The starting design was a 114-residue nanobody, modelled with its three CDR loops and part of its framework against a largely hydrophobic face of the target. That target was a resolvase/invertase-type recombinase catalytic domain-containing protein from Gammaproteobacteria, and the sequence used may be just one domain of it.

Target sequence: MKYGYARETGDHDLALQLSELEADGCQSVITENQKGFRELNGLMTRLDKGDSLVVWRIDKLADSLTELNGRVEELQKVGVNLCSVLEKFDSSKDSGITKAIISQLAELEK

Starting nanobody: QVQLVETGGGLVQPGGSLRLSCTASGFTYSIYLMTWYRQAPGKQRELVAVIMSGGGGSNYTDSVRGRFTISRDNTKNMVYLQMNSLKPEDTAVYYCNVLGNNSWGQGTQVTVSS

Predicted complex (target, then binder):
Amino acid sequence: MKYGYARETGDHDLALQLSELEADGCQSVITENQKGFRELNGLMTRLDKGDSLVVWRIDKLADSLTELNGRVEELQKVGVNLCSVLEKFDSSKDSGITKAIISQLAELEK
Amino acid sequence: QVQLVETGGGLVQPGGSLRLSCTASGFTYSIYLMTWYRQAPGKQRELVAVIMSGGGGSNYTDSVRGRFTISRDNTKNMVYLQMNSLKPEDTAVYYCNVLGNNSWGQGTQVTVSS
């Protein structure tokens, strides 16, 4: 199943995120309107192997590179495809190159 | 489609400064992650610095921390690298990139030599 995730971050782009996720063919879009990741954490427990998680821009998944890398690793572990509309990233087509870059960048935060 | 143009390289003495610029075109919206890499002759390309949009901040590899400062202009998808206290070991071709892009610009040469 193809899930979209949209998060209000103060950039005032939630309507744009919803529009872009709908245009990308997301069958269900989960919206984070409160501070934190309550809705994302709930969604993560419902994702199964072969599902896709789509965000408009990759930073909607996390507030740091360390946190982003952790979420990317979790999705890979359960066999969920991660996609980003703006970065044109699709983990089903990426031979681990973008995942490795995110991991490398997260190491700079430590 | 995506174009990366690096400028600002040059020849400087040890202890000198340079400011590199990069334009990332082919995007309608602000890019989340912009990076600088460098490649010295005979070596692999290595990560130098990263900057996130918004409040996510910036980070650096240990060898440049405290000497280099990455910054960005989100309205034009430009990224900068202010390089101070340059050392001969900083000699390299410097490249910018963005997350998700698998092609490189021509880079800009930085040479630190007395």

All structures and outcomes here were computational predictions, and none was tested by experiment. Numbering runs sequentially along each chain and follows no antibody scheme.

In CDR1, Tyr29 lay against the target's Leu16, Trp56 and Leu86, and Tyr32 against its Arg57, Ile58 and Asp59. The binder's Leu33 (CDR1) and Met52 (CDR2) both met target Leu65. Thr35 (CDR1), Val50 (CDR2) and framework Leu47 gathered around target Leu105, with Leu47 also reaching Gln104 and Leu108. Asn59 in CDR2 rested on target Leu108 and Glu109, and Leu99 in CDR3 on target Thr98 and Ile102. This design served as the current lead, and each step was built on, and compared with, the lead of the moment.

Step 1, L99A in CDR3, came out far behind in the prediction. The leucine had rested on the target's helical Thr98 and Ile102, and with alanine the nanobody could no longer be placed reliably. A lone methyl group probably left too much of that nonpolar surface uncovered.

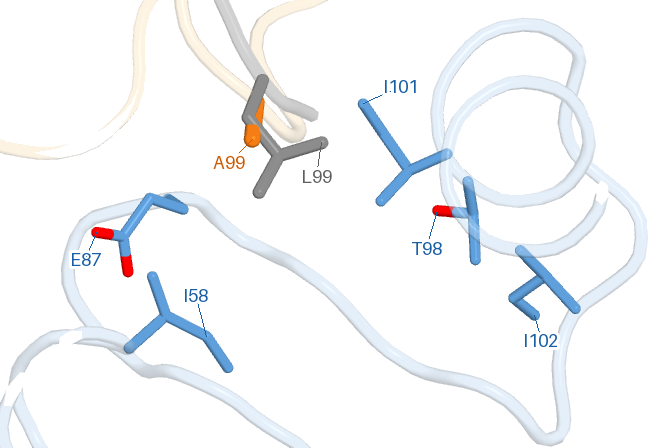
L99A beside target Ile58, Thr98, Ile101 and Ile102, with the old side chain in gray, the new one in orange and target residues in blue. These views use one predicted model apiece and draw its polar contacts as dashes; the text counts only contacts that most of the models share.

Step 2 introduced T35H in CDR1 and was about level by the score. Threonine had sat against target Leu105, whereas histidine only grazed Leu105 and Ile101. The position apparently had room for the ring but gained nothing from it, so Thr35 stayed.

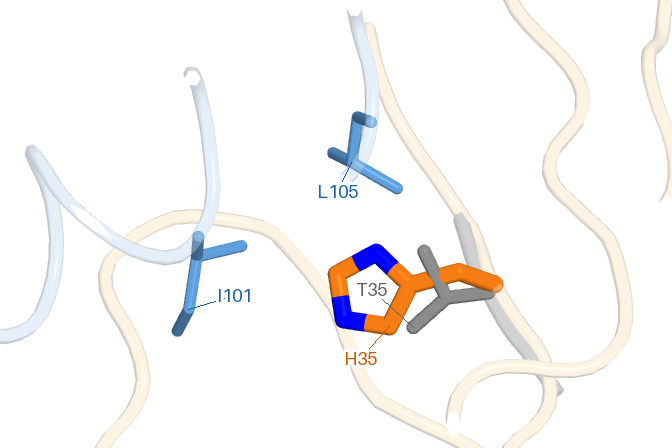
T35H with target Ile101 and Leu105.

In step 3, the CDR1 mutation Y32N was expected to reduce affinity sharply. Tyrosine had covered target Arg57, Ile58 and Asp59, and the asparagine variant gave no trustworthy complex. In this setting, a short polar amide may have given up the ring's surface without offering anything in return.

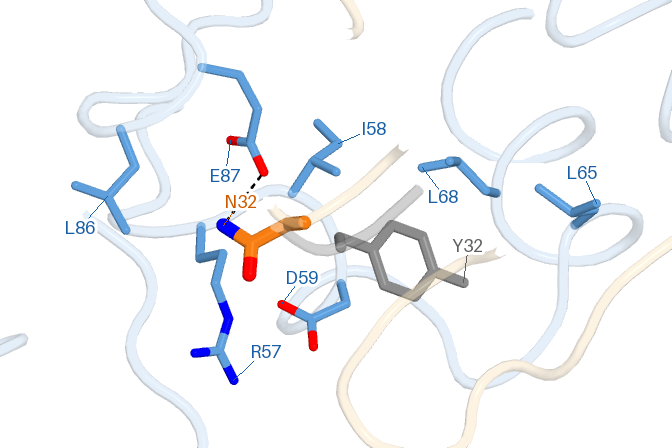
Y32N among target Arg57, Ile58, Asp59 and Glu87.

Step 4 tried L33F, also in CDR1, and the variant was far inferior by the score. Leucine had leaned on the target's helical Leu65, but with phenylalanine the binding mode became uncertain. Both side chains are hydrophobic, which suggested that size and shape mattered here and that a broad, rigid ring fitted poorly.

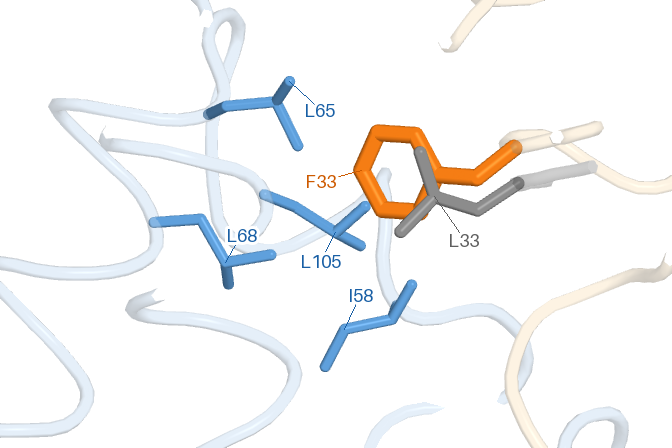
L33F with target Ile58, Leu65, Leu68 and Leu105.

With L99S in step 5, the design fell far behind in the prediction. No dependable arrangement replaced the one in which leucine met target Thr98 and Ile102. Serine is nearly as small as alanine and adds a hydroxyl, so it was probably no better able to cover a nonpolar patch.

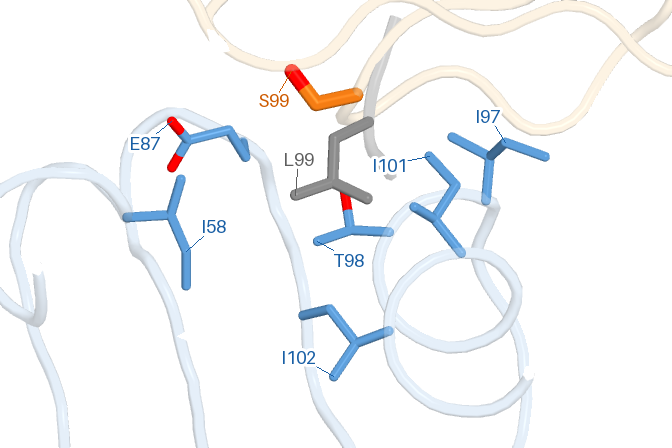
L99S near target Ile58, Thr98, Ile101 and Ile102.

Step 6 combined L33K in CDR1 with G100E in CDR3, and the pair was expected to reduce affinity greatly. Leu33 had contacted target Leu65, and Gly100 had only brushed target Glu87 and Thr98. The variant could not be positioned with confidence. Lysine may have brought a charge onto a hydrophobic surface, and glutamate may have been repelled by Glu87, but their effects could not be separated.

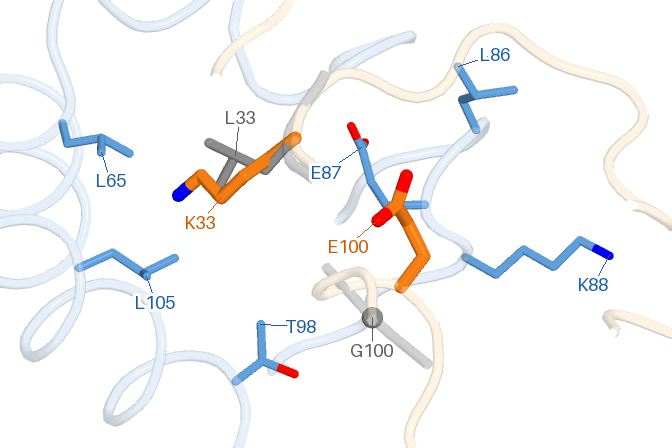
G100E and L33K, laid onto the earlier design's pose, with target Leu65, Glu87, Thr98 and Leu105.

Step 7 paired T35W in CDR1 with G100Y in CDR3 and proved far inferior by the score. Large aromatics replaced a threonine against target Leu105 and a glycine at the fringe of target Glu87 and Thr98, and no credible complex emerged. Crowding was a plausible cause, although either mutation or both could have been responsible.

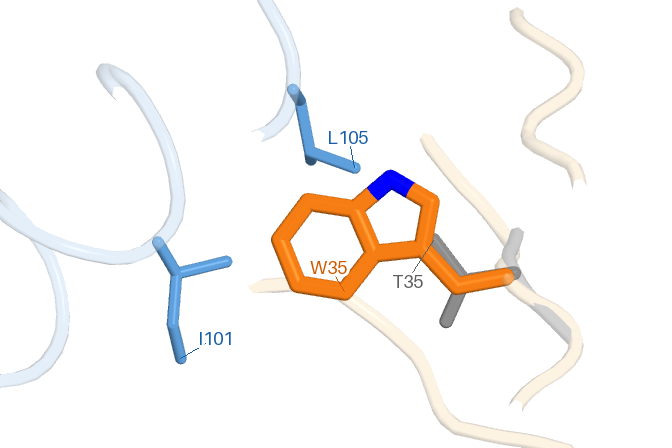
T35W, with the variant laid onto the earlier design's pose, beside target Ile101 and Leu105.

L99K, in step 8, came out far behind the current lead in the prediction. Leucine's contacts with target Thr98 and Ile102 gave way to an unresolved binding mode. Lysine has ample length, but it is unbranched and ends in a charge that would be costly to bury, so length alone did not appear to be enough.

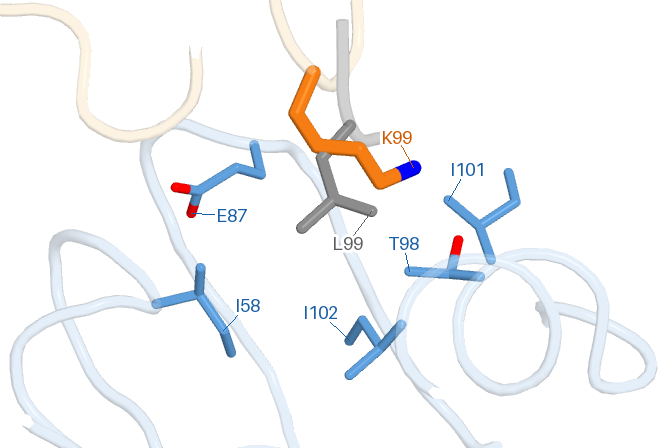
L99K with target Ile58, Glu87, Thr98, Ile101 and Ile102.

Step 9 made L33R on its own, and a large reduction in affinity was expected. Where leucine had met target Leu65, arginine left the nanobody without a convincing placement. Its long side chain and charged guanidinium group presumably suited that aliphatic neighbor poorly.

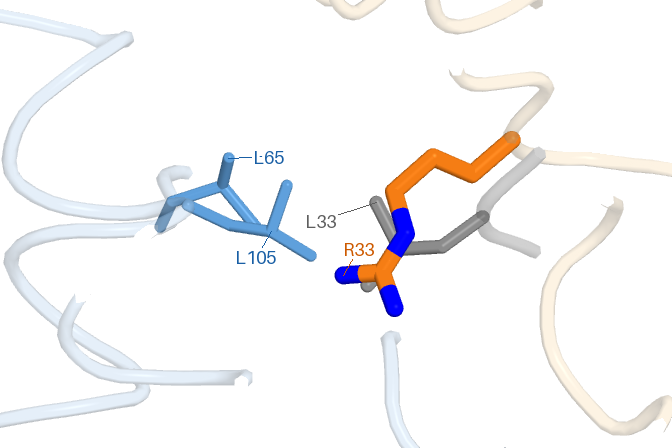
L33R with target Leu65 and Leu105.

In step 10, L99T was far inferior by the score. Once again the contacts with target Thr98 and Ile102 had no reliable successor. Threonine is branched, but it is shorter and more polar than leucine, and the result fitted the view that this site needed both reach and a nonpolar tip.

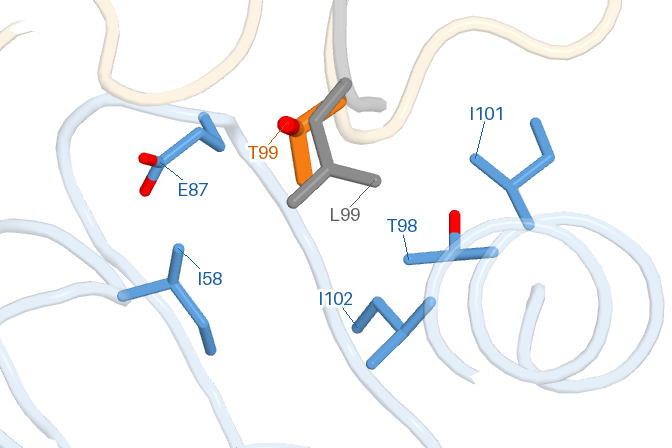
L99T beside target Ile58, Thr98, Ile101 and Ile102.

Step 11, N59Y in CDR2, came out ahead in the prediction. Tyrosine kept asparagine's partners, target Leu108 and Glu109, while the binder's Thr35 lost its contact with target Leu105. The aromatic ring may have offered a broader surface to the leucine and to the carbon stem of the glutamate, though the unchanged partners did not establish this. The variant became the current lead, carrying Tyr59 forward.

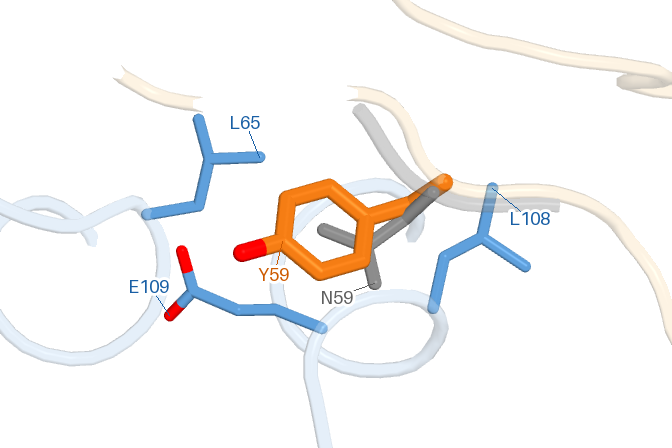
N59Y with target Leu65, Leu108 and Glu109.

Step 12 added S30V in CDR1, which was expected to reduce affinity. Serine and valine both made a backbone hydrogen bond to target Arg57, as a main-chain interaction can survive a change of side chain. The binder's Thr35 even regained target Leu105. These contacts did not explain the decline, and Ser30 was kept.

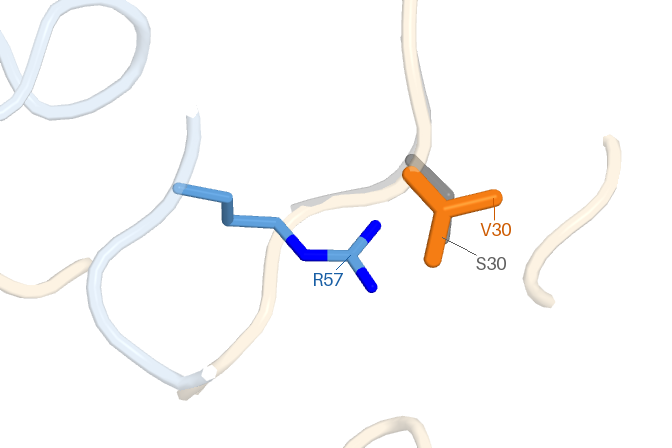
S30V beside target Arg57.

Step 13 brought together Y32G in CDR1 and N102R in CDR3, and the result was superior by the score. Position 32 gave up its ring's contacts with target Arg57, Ile58 and Asp59, and the glycine made a backbone hydrogen bond to target Glu87. Arg102, like the asparagine before it, only skimmed target Ile97. Elsewhere, the binder's Leu33 moved from target Leu65 to Ile58, and its Met52 picked up target Asp59 and Ser64.

Glycine's small size and backbone freedom may have let CDR1 settle in a way that asparagine at position 32 had not allowed. Neither mutation was tested alone, however, so the gain belonged to the pair. Both joined Tyr59 in the current lead.

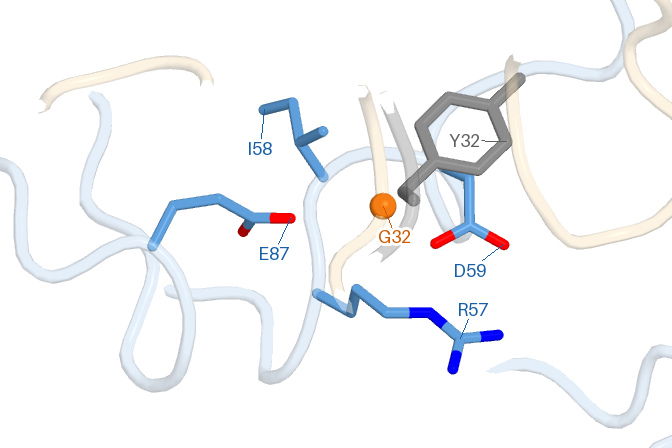
Y32G with target Arg57, Ile58, Asp59 and Glu87.

In step 14, L99R came out far behind in the prediction. In the current lead, Leu99 was nestled among target Ile58, Phe89, Ile101 and Ile102, and with arginine no reliable complex was found. Those neighbors were all hydrophobic and offered no obvious partner for a charge, in keeping with the earlier lysine result.

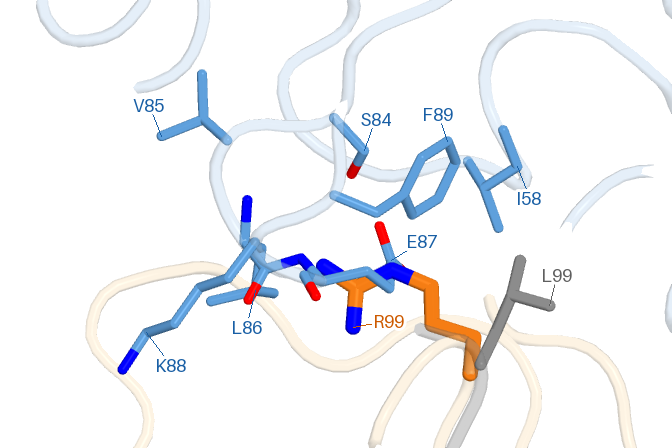
L99R, laid onto the earlier design's pose, with target Ile58, Leu86, Glu87 and Phe89.

Step 15 tried L33A, and affinity was expected to fall steeply. Leucine now lay against target Ile58, and trimming it to alanine left the binding mode in doubt. Since smaller, aromatic and charged replacements had all fared badly, the position seemed to call for a medium-sized aliphatic side chain.

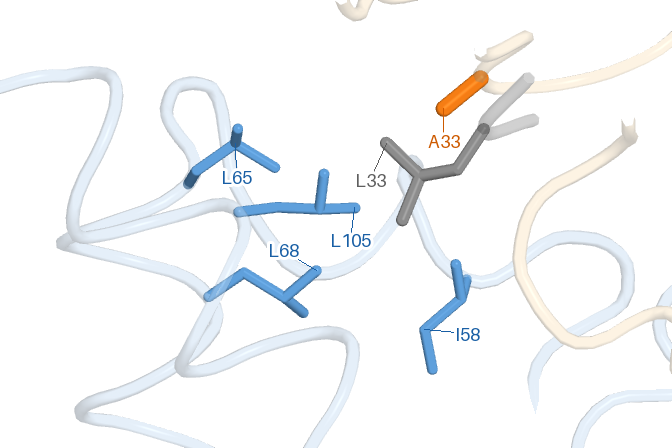
L33A with target Ile58, Leu65, Leu68 and Leu105.

Step 16, Y59H in CDR2, was expected to enhance affinity. Tyr59 by then touched target Leu65 as well as Leu108 and Glu109, and histidine kept the same partners. The binder's Leu33 also recovered target Leu65, and its Ser53 gained target Asp59. Histidine perhaps preserved the flat ring surface that asparagine lacked while, being smaller than tyrosine, letting nearby residues draw closer. His59 was carried into the current lead.

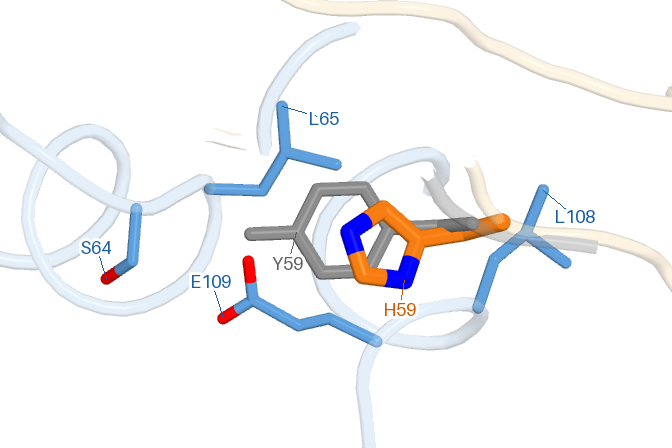
Y59H with target Ser64, Leu65, Leu108 and Glu109.

That lead was the best design overall. It differed from the start by Y32G, N59H and N102R, was far superior to it by the score, and had a confidently predicted interface.

Final nanobody: QVQLVETGGGLVQPGGSLRLSCTASGFTYSIGLMTWYRQAPGKQRELVAVIMSGGGGSHYTDSVRGRFTISRDNTKNMVYLQMNSLKPEDTAVYYCNVLGNRSWGQGTQVTVSS

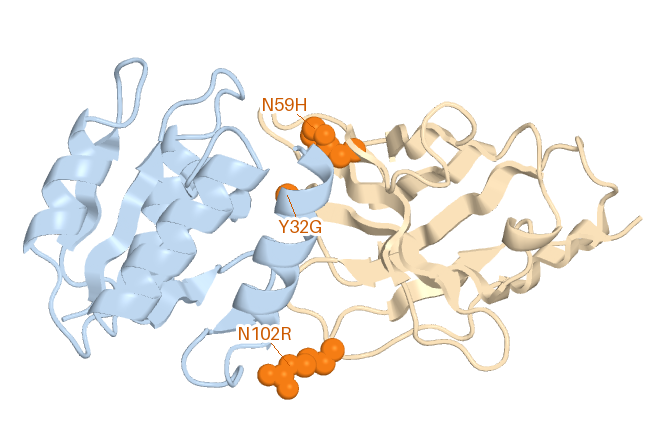
The whole final complex, with the target in pale blue, the binder in pale orange and the side chains that differ from the start as orange spheres.

Taken together, the predictions favored a hydrophobic center built on the binder's Leu99 and Leu33. In the final model, Leu99 sat among target Ile58, Phe89, Thr98, Ile101 and Ile102, while Leu33 bridged target Ile58 and Leu65. Leucine was preferred at both over every replacement tried. At binder position 59, facing target Leu65, Leu108 and Glu109, they favored a ring, with histidine ahead of tyrosine and tyrosine ahead of asparagine.

They also favored Gly32 together with Arg102. Gly32 made its backbone hydrogen bond to target Glu87. In the final model, Arg102 formed a salt bridge with target Asp94, hydrogen-bonded to the backbone of Lys93 and Asp94, and lay against Ile97, although its own contribution was never isolated.

Several supporting contacts were never varied, so their preferences remained unknown. The binder's Phe27, Tyr29 and Ile31 surrounded target Leu86, and the Gly26 backbone bonded to target Lys88. Its Leu47 and Val50 covered target Leu105, and Met52 spanned target Asp59, Ser64 and Leu65.

The predictions argued against small, polar or charged side chains at binder position 99, and against alanine, phenylalanine or a positive charge at 33. Asparagine at 32 and valine at 30 were also disfavored. Position 35 accepted threonine or histidine, while tryptophan there and glutamate or tyrosine at 100 appeared only in poorly performing pairs and warranted caution. Overall, the modelled target favored closely fitting leucines on its hydrophobic patch, a compact ring beside Leu108, and charges kept to the polar rim.